# Side-chain requirements of a minibinder for a DUF1801 protein

The starting design is an 84-residue helical minibinder that lays its second and third helices against a DUF1801 domain-containing protein from a Chloroflexota bacterium. All structures and binding changes described here are computed predictions, not laboratory measurements.

Target sequence: MSQDWSGPFAMRKPKPTRHAPAEVDEYLAAQAPVFRQTLAQLRDIITRVAPDCTERVAYRIPIFRLRKDFVAISAAKRHIGFHTMSKAIPVAMKDELKAQRIWVSGTTFHIKPGSDLPVELIEIALRARLAELAG

Starting design: SDEISEEELQRLAQEMEQKMLQEMEQAMAQNGGQLSDEQQAEILEKVYEKVLEMMEQQGGINEEQEDYFIMKLIDFIFDNIFSN

Computed backbone of the complex, before any changes:
């Protein structure tokens, strides 16, 4: 396979989680510009809502961690994944997700790259996930 | 190399998901079933990389099909293994 992208496969080895933002920087830098922009927005929202979380790349995607894995983000071929890591959150938010035309697979919101990011909906999901981890 | 059909891709993804579960269960059993969350995540990350390497050796898988596999496995992990 001849991809211009070789970065994700080169980052299989995890680095120290608390202070490894370079792995996430490299992941974002490897994406097409419109994907990178939306992922950067998600990263900013996540770290604003949970400033104590750490970042690392695992499963070849950015993972954000508190006392355990909190949320993750990913670049798929045609969408960005916002992974809540909770089946309950998409169910609880089904009306809001439908109103914003956000598709869900399992725990994951499918976000169209380059669209206006539904910031308030993402924040609601993040706070719901924080509440799960506090319990 | 020849590209595989969508039905074969879905079947292969299901087989890889089941293999991931089997490898994780086997690793848990080998460690007495007493692993910290960090130990479980580390083992799962290694199993995930092994499964991806097996998929990459399949042949007949293009870049879009590879992305499908990667996202499918990630969804499976978060939906079934670490989901609250």

On binder helix 2, Leu44 and Tyr48 rest against target Tyr59, while Glu45 pairs with target Arg56, and Glu49 and Glu56 with target Arg60. On helix 3, Ile74, Ile77 and Phe78 cover a patch that includes target Tyr59, Ile61, His83 and Met85, and acidic side chains reach target Arg78 and Lys87. Each round mutates the working design, the best binder so far. Residues belong to the binder unless marked as the target's.

## 1. L52I+M71D

Leu52 lies against target Arg60, and Met71 only grazes target Ser74. Bearing L52I+M71D, the binder is predicted to bind much more strongly, and it becomes the working design.

In a shifted pose, Ile52 keeps the arginine contact and Asp71 hydrogen-bonds to target His110. Glu63 and Asp67 also gain contacts with target Arg78 and His79, respectively. A short carboxylate plausibly suits this histidine-rich surface better than methionine, although neither mutation is tested alone.

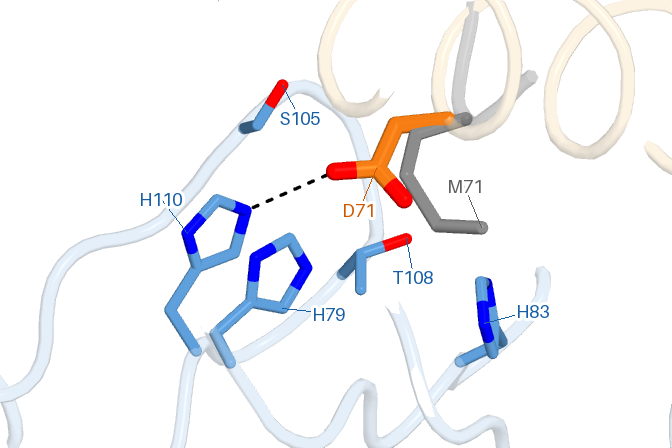
M71D near target His79, His83 and His110, with the old side chain in gray (overlaid on the new pose), the new one in orange and target residues in blue. The close-ups each come from a single predicted structure, whose polar contacts are dashed; the discussion ignores those that don't recur across predictions.

## 2. E56I+I70F

Glu56 now only brushes target Arg60, and Ile70 has no lasting target contact. Modelled in complex with the target, the E56I+I70F variant appears a much weaker binder and is set aside.

Ile56 has no steady partner, while Phe70 reaches target Ile61. The binder shifts, and Leu44 and Glu45 lose their packing against target Tyr59. The added ring may make its contact at the expense of helix 2, though losing an acid near target Arg60 could also matter.

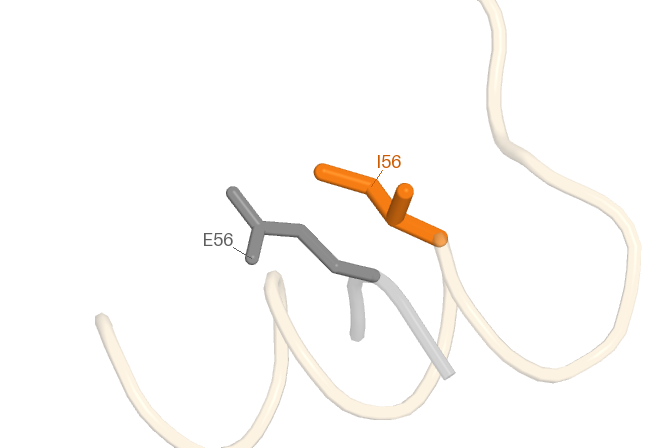
E56I, with the old binder overlaid on the new pose and no target residue near enough to draw.

## 3. E56A+D71Y

Glu56 sits at the fringe of target Arg60, and Asp71 hydrogen-bonds to target His110. The predicted effect of E56A+D71Y is to reduce binding sharply, so the working design stands.

Tyr71 spreads over target Ala76, His79, Gly81, His83 and Thr108, but the hydrogen bond disappears, the pose moves and Asp67 leaves target His79. Broader packing seems a poor substitute for a small polar group here, with Ala56 possibly adding to the loss.

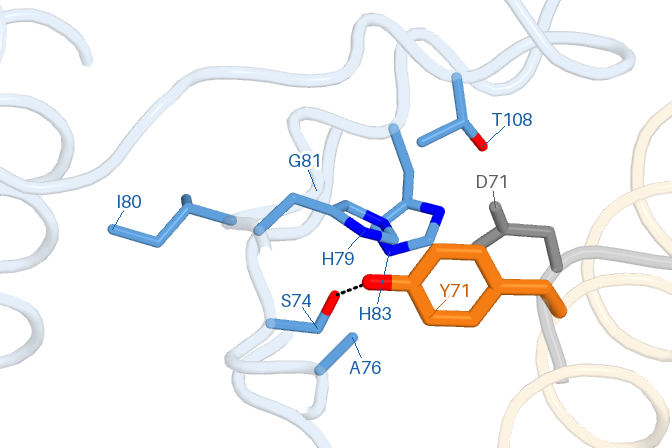
D71Y among target Ala76, His79, His83 and Thr108.

## 4. I4R+D67E

Ile4 lies in a loop with no steady target contact. Asp67 nestles against target Ala76, Lys77 and His79 and hydrogen-bonds to the backbone of target Lys77 and Arg78. In the prediction, I4R+D67E performs far worse than the working design and is dropped.

Neither new residue holds a contact, and in the altered pose Ile74 loses target His83. Since glutamate keeps the charge, the likely problem is length: an extra methylene could carry the carboxylate past the loop's backbone.

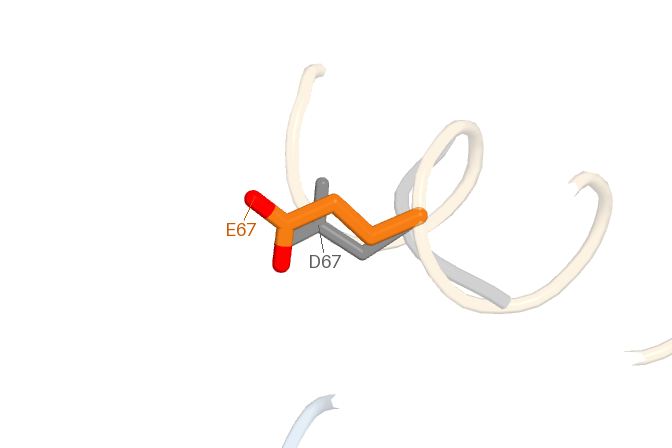
D67E, with the old binder superimposed on the new pose and no target residue in drawing range.

## 5. Q58E+I77M

Gln58 is a loop residue without a regular partner, while Ile77 rests on target Tyr59. With Q58E+I77M, the binder is expected to bind far less strongly, and neither mutation is kept.

Met77 still meets the tyrosine and Glu58 remains free, although the pose shifts. The contacts do not explain so large a loss.

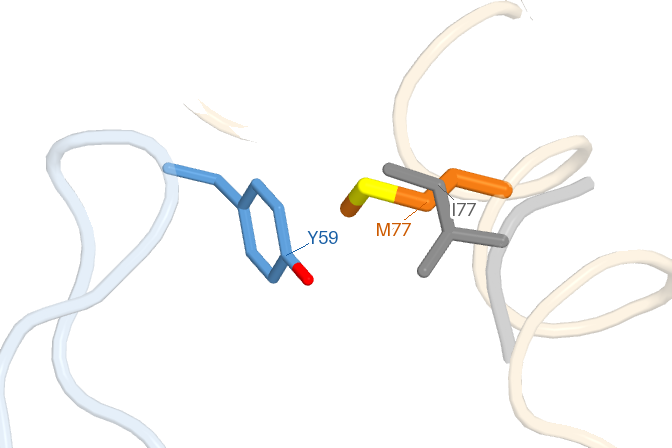
I77M beside target Tyr59.

## 6. L44F+I74N

Leu44 contacts target Tyr59, and Ile74 covers target Ile61 and His83. The modelled L44F+I74N variant looks a much weaker binder and is not carried forward.

Phe44 reaches both Tyr59 and Arg60 of the target, but Asn74 only skims its surroundings. As the binder moves, Asp75 loses a hydrogen bond to target Thr107. An amide probably serves this largely nonpolar patch poorly, though the larger ring at position 44 may share responsibility.

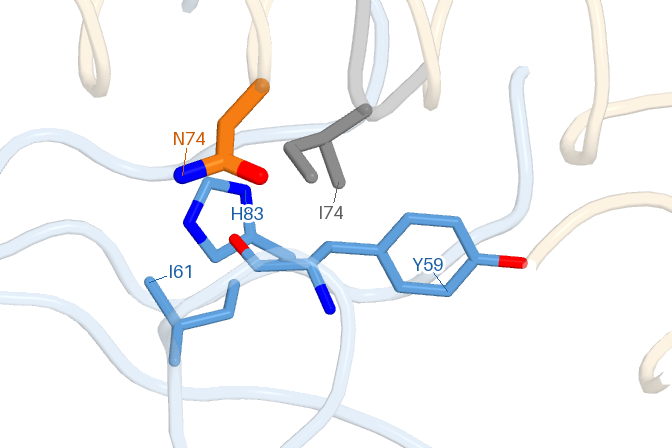
I74N facing target Tyr59, Ile61 and His83.

## 7. Y48I+D67Q

Tyr48 leans on target Tyr59, and Asp67 grips the target loop from Ala76 to His79. Relative to the working design, Y48I+D67Q greatly reduces predicted binding and is discarded.

The variant cannot be placed reliably on the target, so its contacts cannot be read. Altering a contact on each helix may leave too little to fix the binder's orientation.

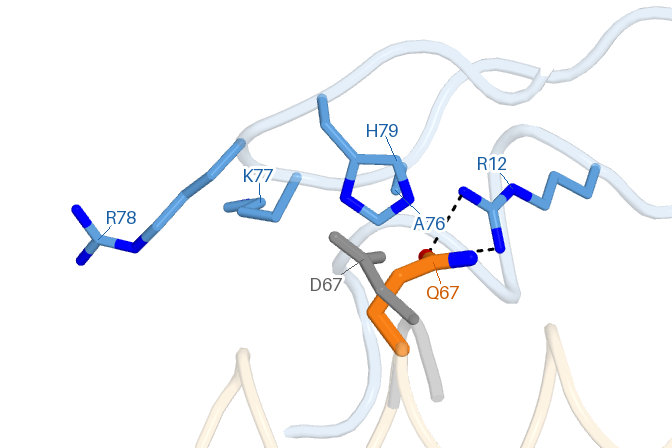
D67Q with target Arg12, Ala76, Lys77, Arg78 and His79.

## 8. I74Q+F78V

Ile74 sits on target Ile61 and His83, while Phe78 spans target Tyr59, Ile63, Asp69 and Met85. Against the target, I74Q+F78V is computed to fare worse than the working design, which is retained.

Gln74 keeps target Ile61 and hydrogen-bonds to the backbone of target Tyr59, whereas Val78 reaches only target His83 and Met85. The pose shifts, pulling Glu63 off target Lys77 and Arg78 but letting Asp79 bond to the backbone of target Thr107. The new hydrogen bonds may partly offset the lost hydrophobic coverage.

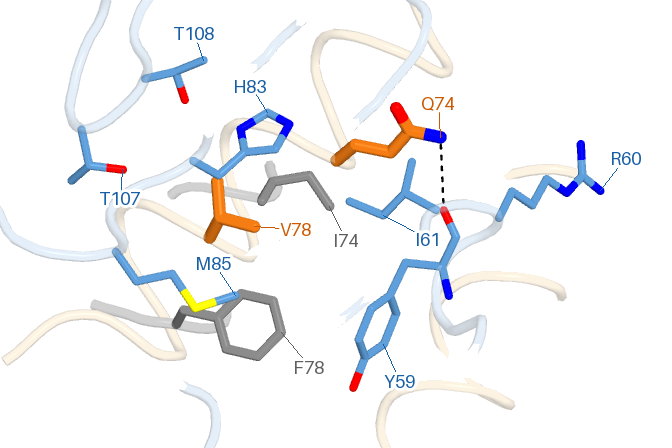
I74Q+F78V with target Tyr59, Ile61, His83 and Met85.

## 9. A41R+Y48I

Ala41 makes only glancing contact with target Tyr59, against which Tyr48 packs. Carrying A41R+Y48I, the binder is predicted to bind much less strongly, and the working design is unchanged.

Again no dependable pose emerges. Both variants containing Y48I behave this way, which suggests a need for the aromatic ring. Arg41 could also be repelled by nearby target Arg56 and Arg65.

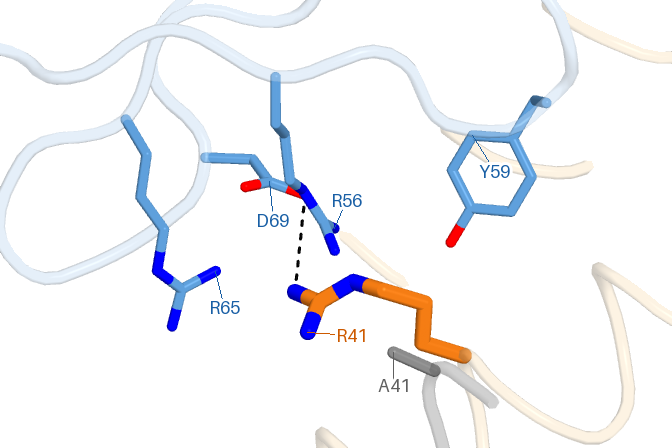
A41R near target Arg56, Tyr59, Arg65 and Asp69.

## 10. A41E+F82A

Ala41 and the loop residue Phe82 each touch target Tyr59 only lightly. Modelled on the target, the A41E+F82A variant appears a stronger binder and becomes the working design.

In an adjusted pose, Glu41 forms salt bridges with target Arg56 and Arg65, while Ala82 has no stable contact. Attraction to the arginines probably outweighs the like charge of nearby target Asp69, although removing the phenylalanine may contribute too.

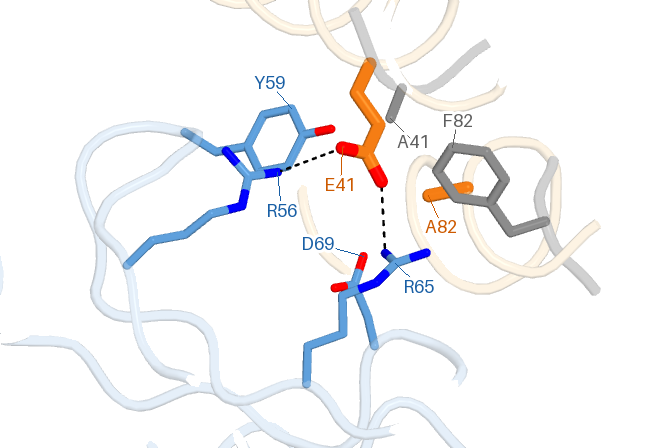
A41E+F82A with target Arg56, Tyr59, Arg65 and Asp69.

## 11. F78I+N84W

Phe78 bridges target Tyr59, Ile63, Asp69 and Met85, and the terminal Asn84 grazes target Lys68. The computed effect of F78I+N84W is a large drop in binding, so the pair is dropped.

Ile78 retains only target Met85, and Trp84 finds no steady partner. As with valine, a hydrophobic but smaller, branched side chain seems unable to match the reach of the phenyl ring.

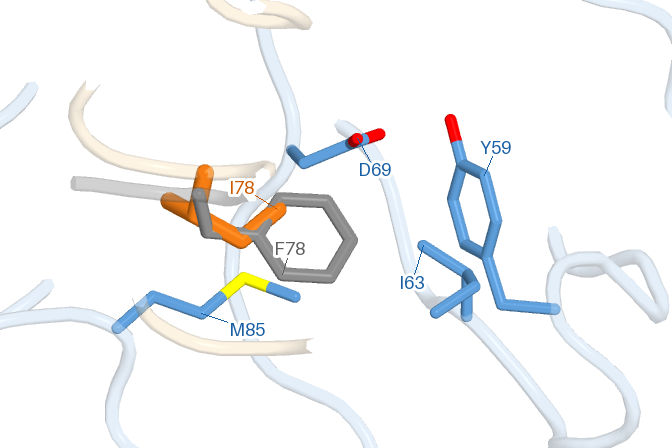
F78I with target Tyr59, Ile63, Asp69 and Met85.

## 12. E41Q+E56R

Glu41 pairs with target Arg56 and Arg65, and Glu56, in the current pose, with target Arg60. The E41Q+E56R variant is predicted to perform worse than the working design and is not kept.

Gln41 trades its salt bridges for a hydrogen bond to target Tyr59, and the binder's new Arg56 puts positive charge beside target Arg60. The pose shifts, and Ile52 loses that same target arginine. Poorer charge complementarity along helix 2 is the likely cause.

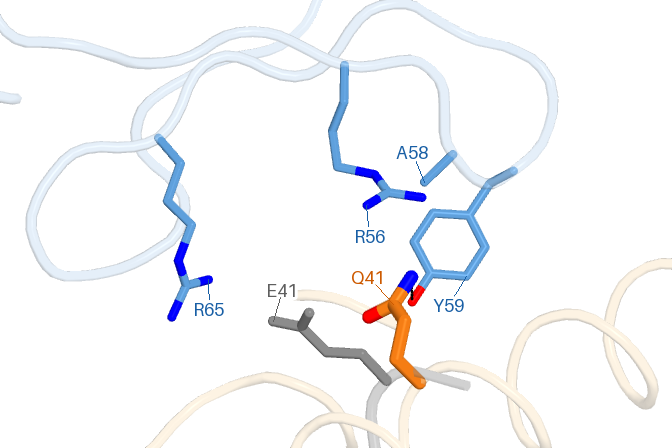
E41Q near target Arg56, Ala58, Tyr59 and Arg65.

## 13. D67Q+A82N

Asp67 hydrogen-bonds to the backbone of target Lys77 and Arg78, whereas Ala82 has no regular contact. Bearing D67Q+A82N, the binder is expected to bind far less strongly, and the working design stays.

Gln67 hydrogen-bonds to target His79 but gives up the backbone bonds, and Asn82 merely skims the target. The binder moves, breaking several helix 2 salt bridges. Together with D67E, this suggests that the target loop favors the short reach of aspartate.

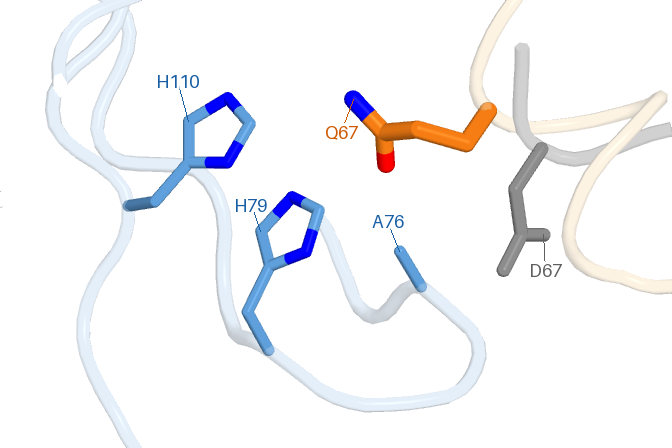
D67Q with target Ala76, His79 and His110, the old binder overlaid on the new pose.

## 14. E45R+F78D

Glu45 pairs with target Arg56 and lies against target Ala58 and Tyr59, while Phe78 covers the patch around target Ile63 and Met85. As modelled, E45R+F78D seems a far weaker binder and is set aside.

No trustworthy pose is obtained. Arg45 would plausibly face target Arg56, and Asp78 would bring charge onto a mostly hydrophobic surface beside target Asp69. Either could destabilize the complex.

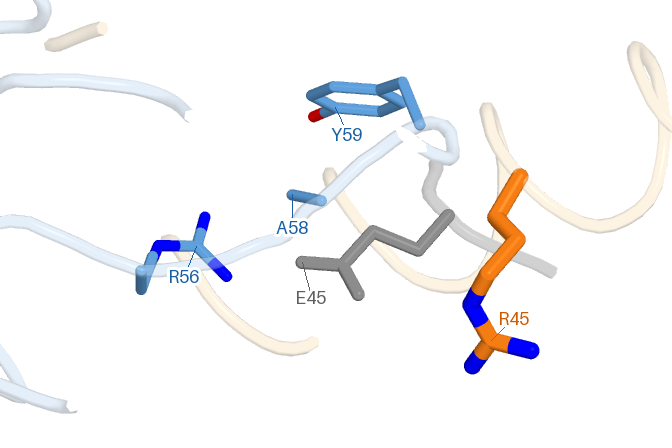
E45R laid onto the earlier design's pose, beside target Arg56, Ala58 and Tyr59.

## 15. Q34E+E63D

Gln34, in a loop, has no lasting target contact, and Glu63 lies along target Lys77 and Arg78. Relative to the working design, Q34E+E63D strongly reduces predicted binding and is discarded.

Glu34 stays free, while Asp63 keeps both neighbours and adds a salt bridge to target Lys77. The pose shifts and Glu45 parts from target Arg56, but these changes do not clearly account for the size of the loss.

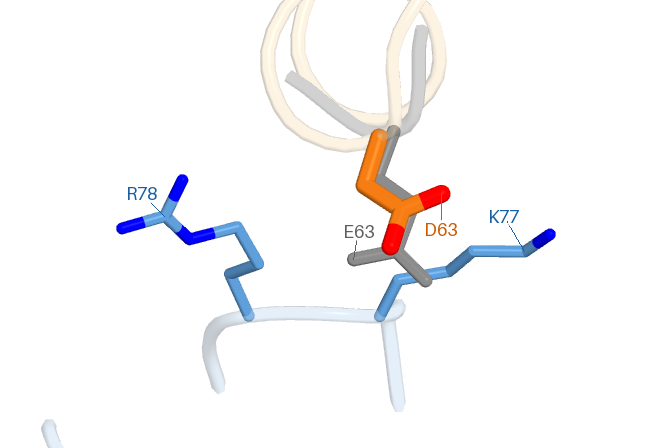
E63D beside target Lys77 and Arg78.

## 16. E45N

Glu45 forms a salt bridge with target Arg56 and contacts target Ala58 and Tyr59. Against the target, E45N is predicted to do better than the working design, and it takes that place.

Asn45 preserves the packing and hydrogen-bonds to the backbone of target Tyr59. Glu41 settles against target Arg56 and Ala58, and Asp37 takes over its salt bridge with target Arg65. This gain belongs to a single mutation. With Glu41 already serving target Arg56, a backbone bond may be worth more than another acid.

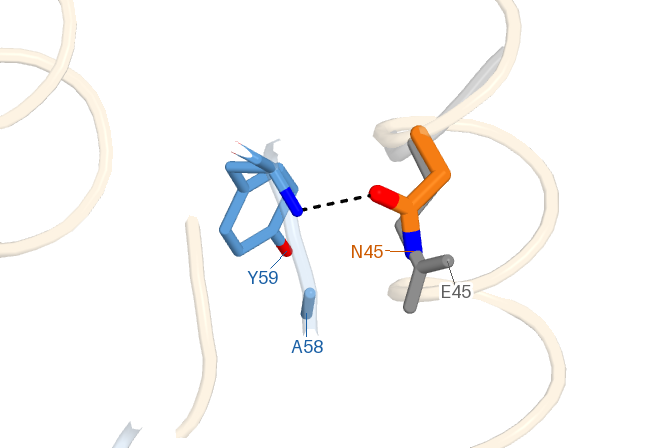
E45N beside target Ala58 and Tyr59, with the old binder superimposed on the new pose.

## 17. D71F+N84Q

Asp71 hydrogen-bonds to target His110 and rests on target Ser105 and Thr108, while Asn84 brushes target Arg65 and Lys68. With D71F+N84Q, the binder is computed to bind much less strongly, so neither mutation is retained.

Phe71 contacts a broad area, including target His79, His83 and His110, but loses the hydrogen bond. Gln84 remains peripheral. The parallel with tyrosine suggests that this site prefers a compact hydrogen-bond acceptor to aromatic bulk.

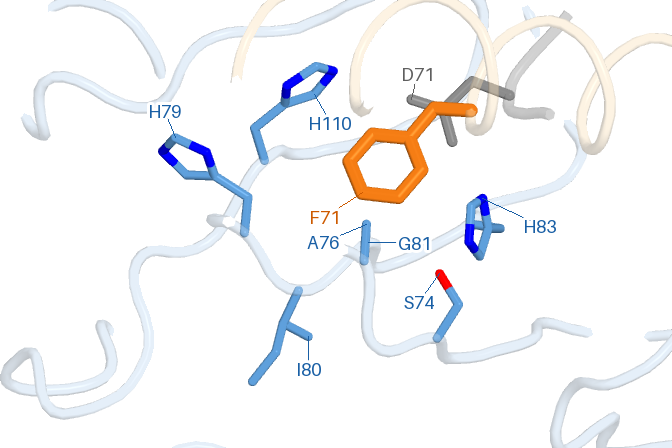
D71F among target Ala76, His79, His83 and His110.

## 18. D79L+S83P

Asp79 forms a salt bridge with target Lys87, and Ser83 just reaches target Lys68. In the modelled complex, D79L+S83P appears a stronger binder, and it becomes the working design.

Leu79 lies against target Lys87 and Thr107, Pro83 has no steady contact, and Glu38 gains one with target Pro16. Packing on the nonpolar parts of lysine and threonine may outweigh a presumably exposed salt bridge. Proline could also help by restraining the tail.

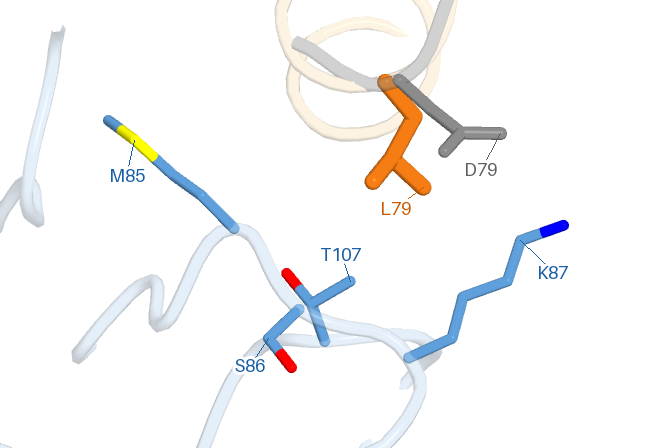
D79L with target Met85, Ser86, Lys87 and Thr107.

## 19. L44S+F78V

Leu44 and Phe78 both contact target Tyr59, and Phe78 extends to target Ile63, Asp69 and Met85. The predicted effect of L44S+F78V is a steep fall in binding, and the working design is kept.

Ser44 still meets the tyrosine, but Val78 retains only target Met85, and Glu41 loses a salt bridge with target Arg18. Shrinking both side chains probably strips away too much of the hydrophobic cover around target Tyr59.

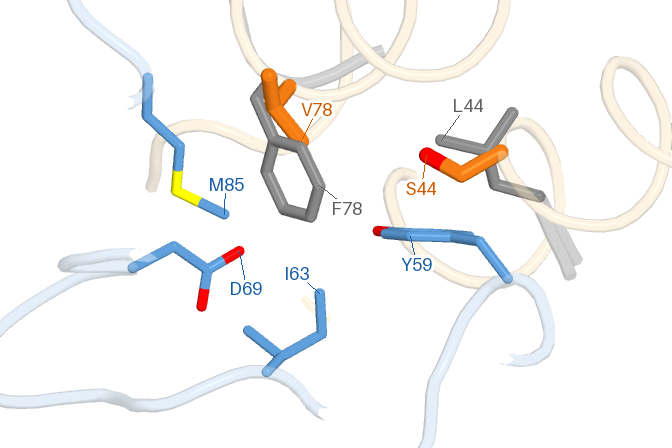
L44S+F78V with target Tyr59, Ile63, Asp69 and Met85.

## The final design and what the target favors

The best design is that of round 18. It carries A41E+E45N+L52I+M71D+D79L+F82A+S83P and is predicted to bind far better than the starting design, with a confidently modelled interface.

Final design: SDEISEEELQRLAQEMEQKMLQEMEQAMAQNGGQLSDEQQEEILNKVYEKVIEMMEQQGGINEEQEDYFIDKLIDFIFLNIAPN

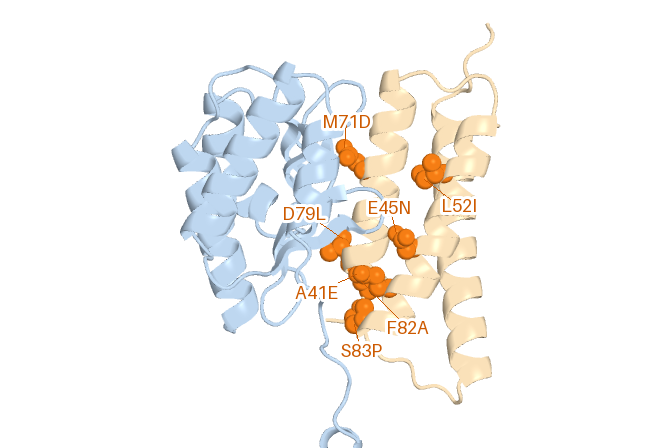
The final complex, with the target in pale blue, the binder in pale orange and side chains that differ from the start as orange spheres.

Because nearly all mutations come in pairs, most preferences at single positions are inferred. The predictions favor a hydrophobic centre around target Tyr59, Ile61 and Met85, supplied by aromatic Tyr48 and Phe78 and aliphatic Leu44, Ile74 and Ile77. On helix 3, they favor short acids: Asp67 for the backbone of target Lys77 and Arg78, and Asp71 for target His79 and His110. Further along, Asp75 hydrogen-bonds to target Thr107, and leucine suits position 79.

On helix 2, the predictions favor acids at positions 37, 41, 49 and 56, facing the target's arginines, but a neutral asparagine at 45 that bonds to the target backbone. They argue against positive charge on this face, longer side chains at 67, aromatic rings at 71, polar residues at 74, and loss of the ring at 48 or 78.